# Tuning a minibinder against a Zn-ribbon OB-fold protein

The starting design, a 94-residue minibinder, sets two helices and two loops against a Zn-ribbon domain-containing OB-fold protein from Nocardiaceae. All structures and binding effects described here are computed, not measured.

Target sequence: MSQQTTEDDAMTQATIPAPDLDDLEQHFFDALRRGELLFQKSAVNAWMPPRTEDPVSLSTEWEWVAASGSGRLVSWVTYHIAYHPYFEDKLPYRVAVIELDEGPRMIAPLDLGTTTPIVDTPMQLDIREADGWPLPVFVPVADDADRSTRSAR

Starting design: QRRLTRRQLSDLLDATAGPYPGPLFFFISSKDSEKEKRKKLKKLVKNELLDIDMIEFAPADEDEEEFEVDEILEILDEIEDDEFDVDDFKKKFR

A model of the two together, with the target as the first chain:
């Protein structure tokens, strides 16, 4: 990587703060790099990694399943202060609770563009990459679809 | 002075500790136990390292009870051991 960039480029080069991944998490993010959002599924339940067993039945018999990428906006948090340099040019930064059509709820980056967040908005996965890190971003479903099941938008 | 529902607090805990890059995930790990997440969040708020007034939440439903931030932090403190079940707390969602 060349060092000819300015200090502004050095700040935009700030390392994305990423956690150490266990084996289940590594598998999940490897799949995201390949365009797939995985969840864990047993005979009776579905959940997001990293759990070695079904959180309801405690069964260790489960499999990885690829999600459709469709879901709904359940809730969100919006941050207006950056507590790490990476986020200084991304405020306000939103994190959503998404309920996938398959049932599990997950935390994900939320990109609404200019749209105001509304609970129950239909959402679609849009996997993005930042500095080699796959991000399972959710965006509103394009408006060529019927949205009669929602009260607004 | 700021008021939150139990759901909003749960969302804050989850969003702050999430496995994806977020403004505060380096303070609270997604692998921390629920007790540890609560303890760290309380510490961040009480030491003014996290400014709740600068965080927006999905709106409360009409039937959701709201608490002052200090009240919610004390609810977390009321359980001196591991008997406070954050999953039961989260079940107040709908």
């Amino acid at each position: 990587m060349s060092q000819q960039t300015t200090e502004d480029d050095a700040m935009t080069q700030a390392t994305i703060p990423a956690p150490d991944l266990d084996d289940l998490e590594q598998h999940f993010f490897d799949a995201l790099r390949r365009g797939e959002l995985l969840f864990q599924k047993s005979a009776v339940n579905a959940w997001m990694p990293p759990r070695t067993e079904d959180p309801v039945s405690l069964s260790t018999e489960w499999e990885w399943v690829a999600a459709s990428g469709s879901g709904r906006l359940v809730s969100w948090v919006t941050y207006h202060i950056a507590y790490h340099p990476y986020f200084e040019d991304k405020l306000p930064y939103r994190v959503a609770v998404i309920e996938l059509d398959e049932g599990p709820r997950m935390i994900a980056p939320l990109d609404l563009g200019t749209t105001t967040p509304i609970v129950d908005t239909p959402m679609q996965l849009d996997i993005r990459e930042a500095d080699g890190w796959p991000l399972p971003v959710f965006v509103p479903v394009a408006d060529d679809a019927d949205r009669s099941t929602r009260s607004a938008r | 002075q700021r008021r939150l529902t139990r759901r909003q607090l749960s969302d804050l805990l989850d969003a702050t500790a999430g496995p994806y890059p977020g403004p505060l995930f380096f303070f609270i790990s997604s692998k921390d136990s629920e007790k540890e997440k609560r303890k760290k969040l309380k510490k961040l708020v009480k030491n003014e390292l996290l400014d709740i007034d600068m965080i927006e939440f999905a709106p409360a439903d009409e039937d959701e009870e709201e608490f002052e931030v200090d009240e919610i932090l004390e609810i977390l403190d009321e359980i001196e051991d591991d008997e406070f079940d954050v999953d039961d707390f989260k079940k107040k969602f709908r």

The binder's first helix lies across target Val77, Tyr79 and Val95, and the following loop spreads over nearby nonpolar residues. Its second helix meets target Tyr83, and binder residues 56 to 58 pair with the backbone of a target strand. Every mutation is in the binder, and the starting design is the current lead until a candidate outperforms it.

## Phenylalanine 26 to glutamine

Problem: Binder Phe26 rests on target Tyr83 and His84. What does a polar amide do here?

Solution: The candidate ties with the current lead in silico. Gln26 only grazes the target, but the pose shifts and other contacts form, perhaps compensating.

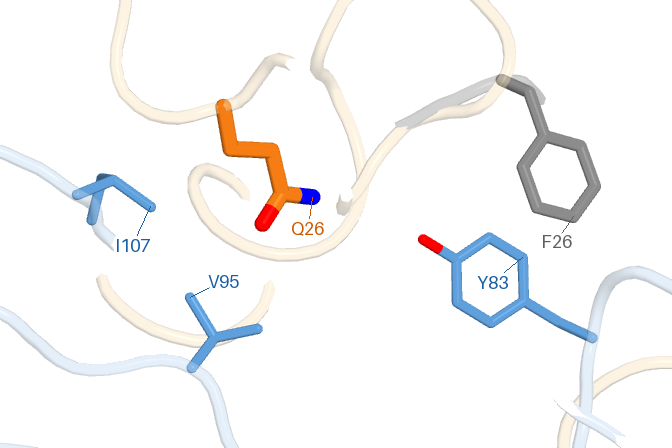
Phenylalanine 26 to glutamine near target Tyr83, Val95 and Ile107, with the old side chain gray, the new orange and target residues blue. In every panel, a dashed line is a polar contact in that particular model; only those that persist from model to model count as bonds in the text.

## Alanine 15 to glycine, tyrosine 20 to phenylalanine, phenylalanine 25 to alanine

Problem: Binder Ala15 touches target Val77, Tyr79 and Val95; Tyr20, a patch including target Phe28 and Ile107; Phe25, target Pro17 and Ala18. What follows from trimming all three?

Solution: The candidate underperforms badly in silico. The pose moves, and Gly15 and Ala25 hold no steady contact, though Phe20 still packs. Lost nonpolar surface may explain it, but no single mutation is isolated.

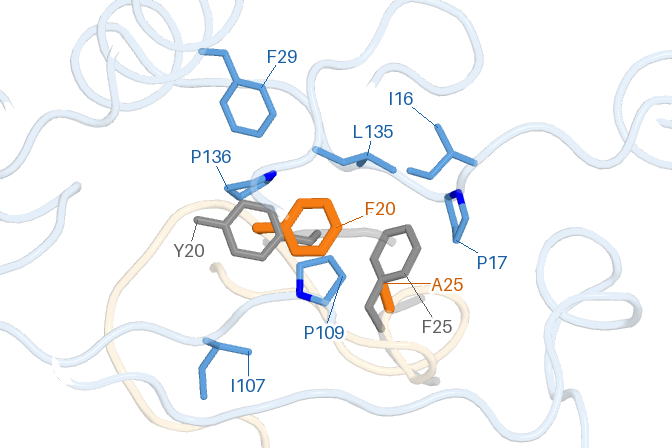
Tyrosine 20 to phenylalanine and phenylalanine 25 to alanine, with target Pro17, Phe29 and Pro109.

## Alanine 15 to tryptophan, tyrosine 20 to serine, glycine 22 to tryptophan

Problem: Binder Ala15 and Tyr20 sit on nonpolar patches, while Gly22 skims target Phe87 and Tyr93. How does redistributing bulk fare?

Solution: In silico, it underperforms by a wide margin. No reliable pose emerges, so crowding by the tryptophans is only a guess.

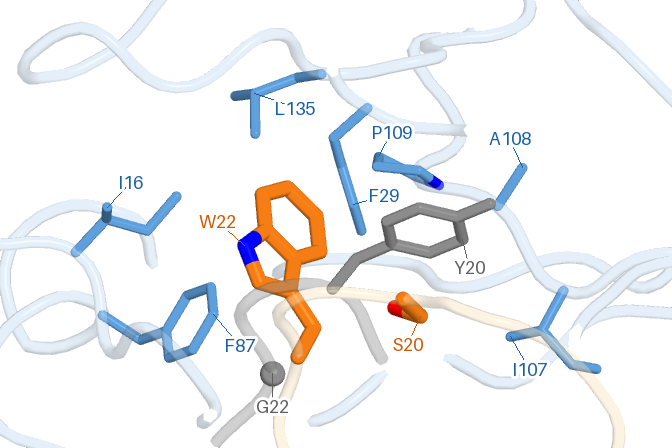
Tyrosine 20 to serine and glycine 22 to tryptophan, with target Phe29, Phe87 and Ile107.

## Leucine 49 to isoleucine

Problem: Binder Leu49 brushes target Tyr83. Does its branching matter?

Solution: The computed standing is unchanged. Ile49 is equally peripheral, which probably explains the tie.

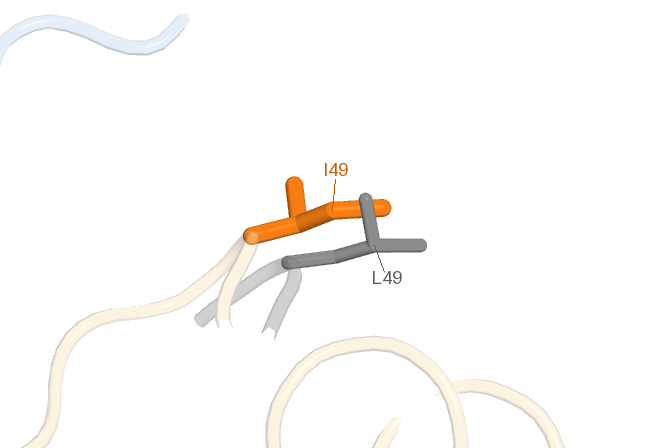
Leucine 49 to isoleucine, with no target residue close enough to draw.

## Phenylalanine 25 to tyrosine

Problem: Binder Phe25 lies against target Pro17 and Ala18. What does a hydroxyl change?

Solution: This candidate runs level with the current lead in silico. Tyr25 settles on target Pro19, apparently an even trade.

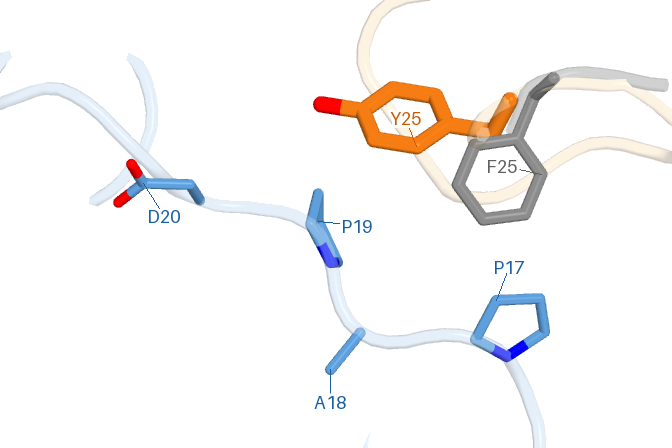
Tyrosine replacing phenylalanine 25, beside target Pro17, Ala18 and Pro19.

## Phenylalanine 25 to leucine

Problem: How does an aliphatic side chain compare with binder Phe25 against target Pro17 and Ala18?

Solution: The two perform alike in silico. Leu25 also moves to target Pro19, suggesting that a ring is optional here.

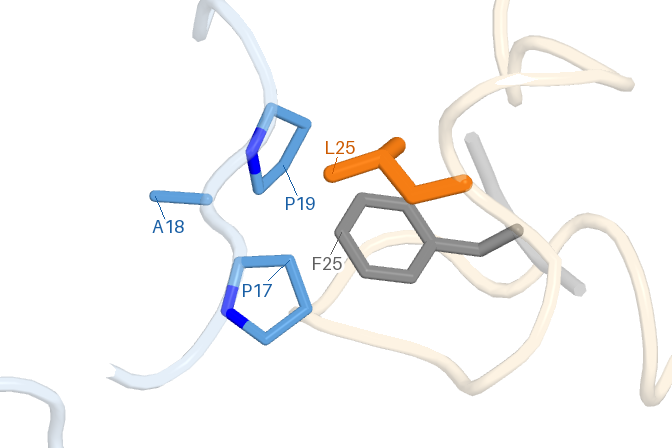
Leucine replacing phenylalanine 25, beside target Pro17, Ala18 and Pro19.

## Glutamate 56 to arginine, alanine 58 to serine, phenylalanine 93 to proline

Problem: Binder Glu56 and Ala58 pair with the backbone of target Thr78 and Trp76, and Glu56 also hydrogen-bonds to target His80. Binder Phe93 grazes target Arg105. What happens when all three change?

Solution: The candidate neither outperforms nor underperforms in silico. The His80 hydrogen bond goes, Ser58 adds one to target Trp76, and Pro93 touches target Val74. Both backbone pairings survive and may matter more than these side chains.

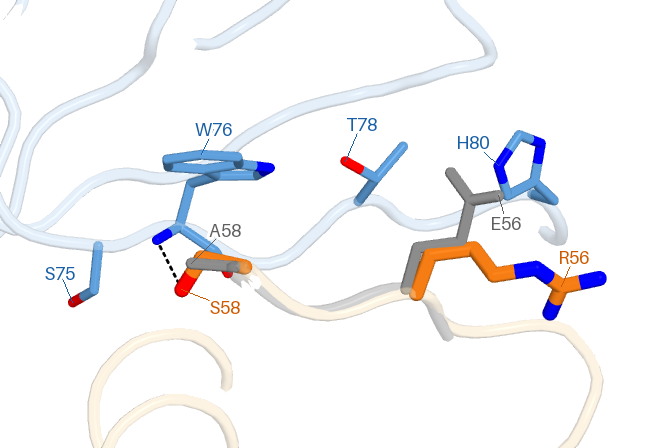
Glutamate 56 to arginine and alanine 58 to serine, along target Trp76, Thr78 and His80.

## Glycine 22 to asparagine, leucine 24 to phenylalanine, isoleucine 79 to glutamate

Problem: Binder Gly22 skims target Phe87 and Tyr93, Leu24 meets target Tyr83, and Ile79 has no lasting contact. Do these substitutions alter the outcome?

Solution: No clear difference appears in silico. Phe24 adds target Tyr79 as binder Leu12 loses it, possibly cancelling out. Asn22 stays marginal and Glu79 stays off the interface.

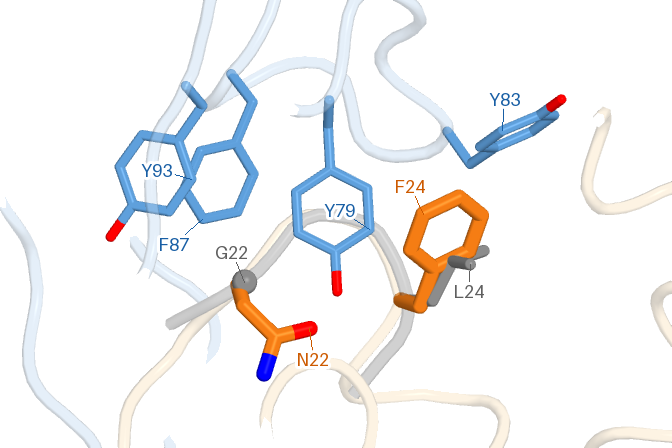
Leucine 24 to phenylalanine and glycine 22 to asparagine, with target Tyr79, Tyr83, Phe87 and Tyr93.

## Proline 21 to tryptophan, aspartate 51 to valine, phenylalanine 93 to aspartate

Problem: Binder Pro21 touches target Ile16, Trp133 and Tyr93; Asp51 has a backbone hydrogen bond with target Tyr83; Phe93 grazes target Arg105. How does this trio do?

Solution: It matches the current lead in silico. Trp21 takes target Ile107, Ala108 and Pro136 from binder Tyr20, so packing seems reassigned more than added. Val51 meets target Ile81, and Asp93 makes no steady contact.

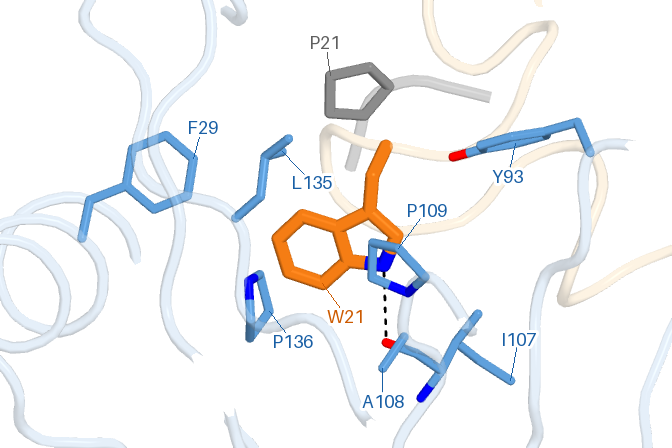
Proline 21 to tryptophan, with target Tyr93, Ile107, Ala108 and Pro136.

## Alanine 15 to tyrosine

Problem: Binder Ala15 faces target Val77, Tyr79 and Val95. What does a large ring do there?

Solution: The candidate severely underperforms in silico. Tyr15 touches more target residues and hydrogen-bonds to target Ser75 and Trp76, so contacts alone do not explain the drop. The ring may keep the helix from seating well. The earlier glycine and tryptophan candidates, although not isolated tests, also fit a site sized for alanine.

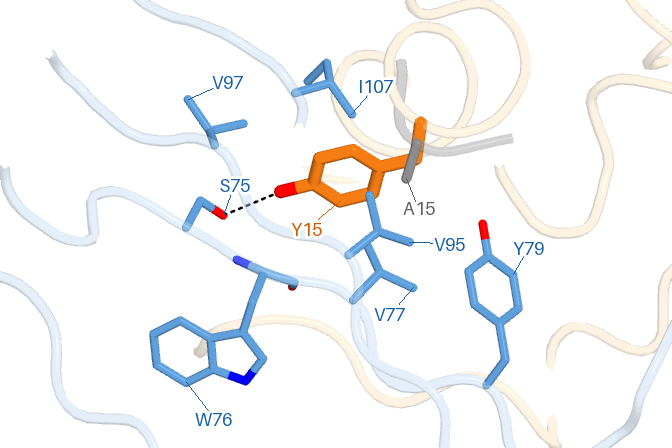
Alanine 15 to tyrosine, among target Ser75, Trp76, Val77 and Val95.

## Proline 21 to glutamate, isoleucine 55 to arginine, glutamate 56 to lysine

Problem: Binder Pro21 touches target Ile16 and Trp133, Ile55 leans on target Tyr79, and Glu56 bonds to target Thr78 and His80. What do these charge changes bring?

Solution: They bring a steep fall in silico, with no dependable pose. Since a candidate with Arg56 held level, new charges at the nonpolar positions 21 and 55 are likelier causes, though unproven.

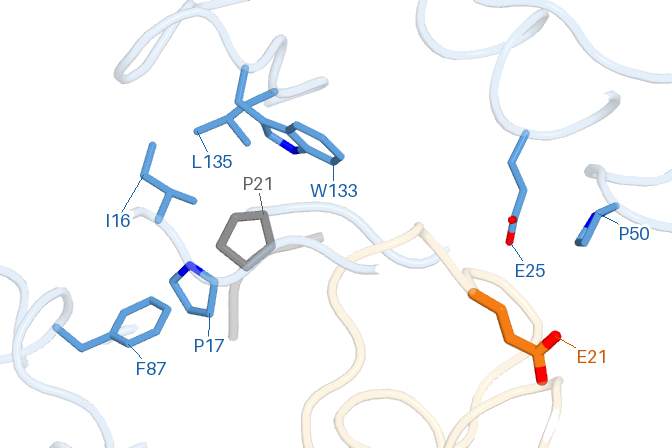
Proline 21 to glutamate, laid onto the earlier pose near target Ile16, Pro17 and Trp133.

## Proline 21 to glycine

Problem: Binder Pro21 packs against target Ile16 and Trp133. What does removing its ring do?

Solution: Performance in silico hardly moves. Gly21 merely brushes target Phe87, while binder Phe26 finds target Pro17 and Pro19. The loop seems able to rearrange.

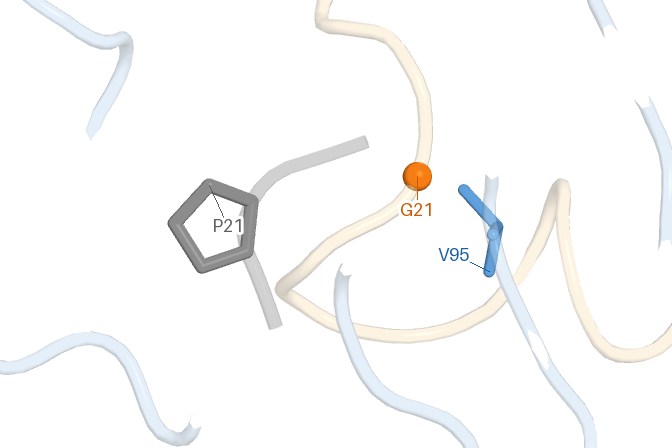
Proline 21 to glycine, with target Val95.

## Tyrosine 20 to glutamate

Problem: Binder Tyr20 covers target Phe28, Phe29, Ile107 and their neighbors. How does an acid fare instead?

Solution: The result is a draw in silico. Glu20 moves to target Pro50, and binder Pro21 picks up target Phe29. Despite its broad footprint, Tyr20 appears replaceable.

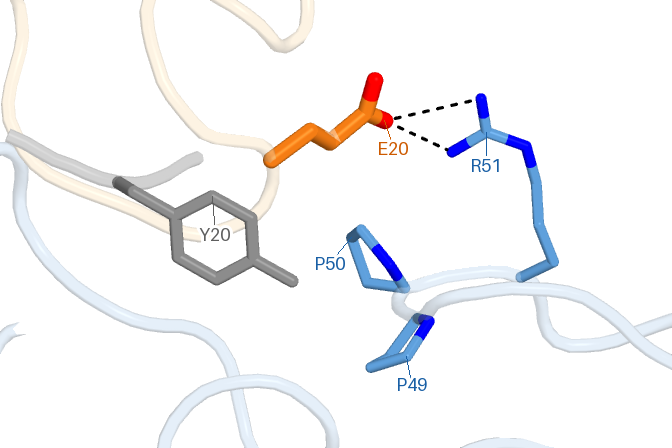
Tyrosine 20 to glutamate, near target Pro49, Pro50 and Arg51.

## Glutamate 48 to isoleucine

Problem: Binder Glu48, in the second helix, has no steady target contact. Does a nonpolar residue change anything?

Solution: The candidate outperforms in silico and becomes the current lead. Ile48 packs against target Tyr83, joined by binder Leu44 and Phe27, while binder Phe26 leaves it. A branched hydrocarbon probably covers this ring better than a carboxylate, which prefers water.

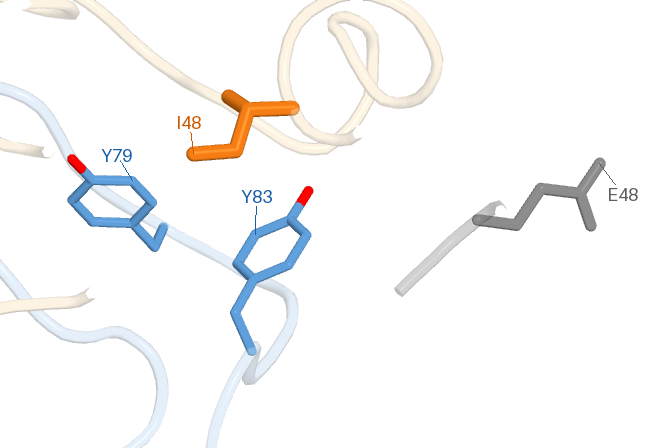
Glutamate 48 to isoleucine, with target Tyr79 and Tyr83.

## Phenylalanine 25 to methionine, phenylalanine 27 to tyrosine, methionine 54 to threonine

Problem: In the current lead, binder Phe25 touches target Pro19, Leu21 and Trp133; Phe27, target Tyr83 and His84; Met54, target His80 and Ile81. How do these mutations fare together?

Solution: The trio outperforms in silico and joins Ile48 in the current lead. Met25 has no lasting contact, Tyr27 keeps target His84, and Thr54 keeps target Ile81. Elsewhere, binder Ala15, Pro23 and Asp51 gain packing on target Tyr79, Phe87 and Ile81, respectively. The overall fit may improve, but no one mutation can be credited.

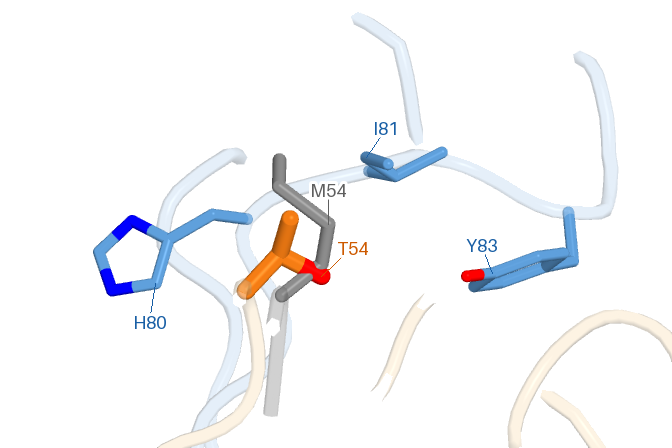
Methionine 54 to threonine, with target His80, Ile81 and Tyr83.

## Threonine 16 to methionine, phenylalanine 26 to glycine, alanine 58 to tryptophan

Problem: Binder Thr16 hydrogen-bonds to target Tyr79, Phe26 now covers target Ile16, Pro17 and Pro19, and Ala58 pairs with target Trp76. What results from changing all three?

Solution: The candidate heavily underperforms the current lead in silico. Met16 loses the hydrogen bonds, Gly26 keeps almost no contact, and Trp58 reaches target Val119 but forfeits the backbone pairing. Binder Ala15 also loses target Val77 and Tyr79. Any of these losses could contribute.

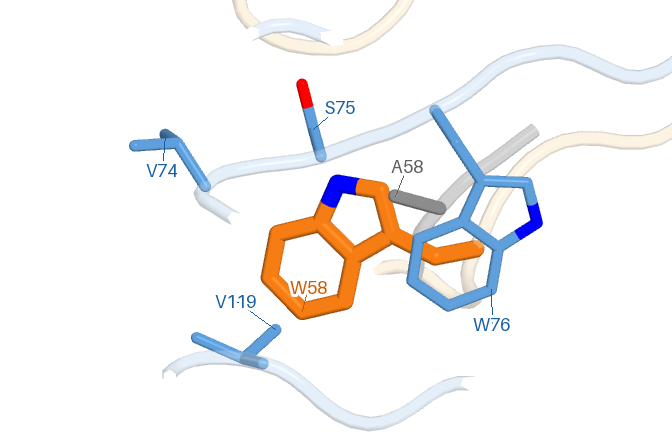
Alanine 58 to tryptophan, with target Ser75, Trp76 and Val119.

## Isoleucine 48 to glutamine

Problem: Binder Ile48 rests on target Tyr83. How does a neutral polar residue compare?

Solution: It underperforms in silico. The pose shifts, Gln48 makes no steady contact, and binder Leu44 leaves target Tyr83. With glutamate also trailing isoleucine, the benefit likely comes from nonpolar packing rather than charge removal alone.

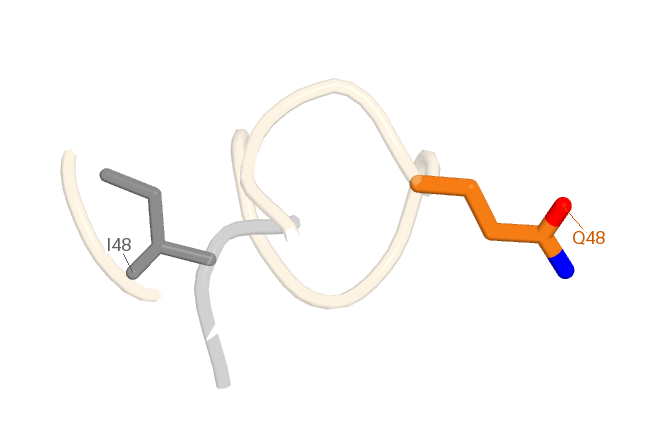
Isoleucine 48 to glutamine, with no target residue near enough to draw.

## What this target wants from a binder

The best design carries glutamate 48 to isoleucine, phenylalanine 25 to methionine, phenylalanine 27 to tyrosine and methionine 54 to threonine. It outperforms the start in silico, with a confidently predicted interface.

Final design: QRRLTRRQLSDLLDATAGPYPGPLMFYISSKDSEKEKRKKLKKLVKNILLDIDTIEFAPADEDEEEFEVDEILEILDEIEDDEFDVDDFKKKFR

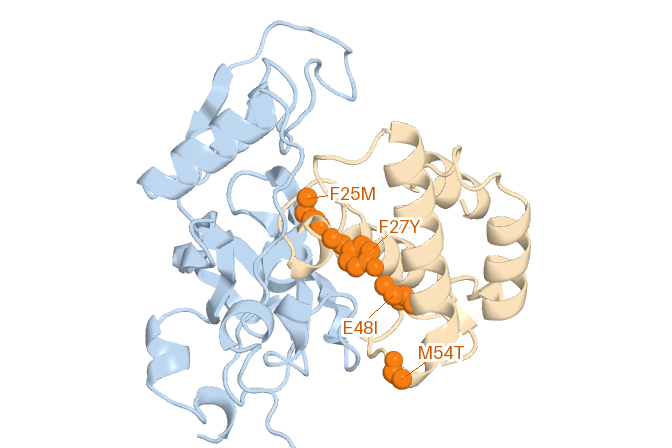
The final complex, with the target pale blue, the binder pale orange and the changed side chains as orange spheres.

The predictions favor nonpolar cover for target Tyr83, from isoleucine at binder position 48 alongside Leu44. They also favor keeping binder Ala15 small against target Val77, Tyr79 and Val95. Both positions are supported by single mutations.

Less directly, they favor binder Thr16 hydrogen-bonding to target Tyr79, nonpolar Ile55 on that same ring, and backbone pairing from binder positions 56 and 58 to target Thr78 and Trp76, with alanine or serine at 58. Met25, Tyr27 and Thr54 are favored as a set. Binder loop positions 20, 21, 25 and 26 each tolerate individual substitutions in the starting design, so their contacts appear negotiable.

The predictions argue against bulk at binder position 15, glutamate or glutamine at 48, and combinations that strip several packing contacts or break the backbone pairing.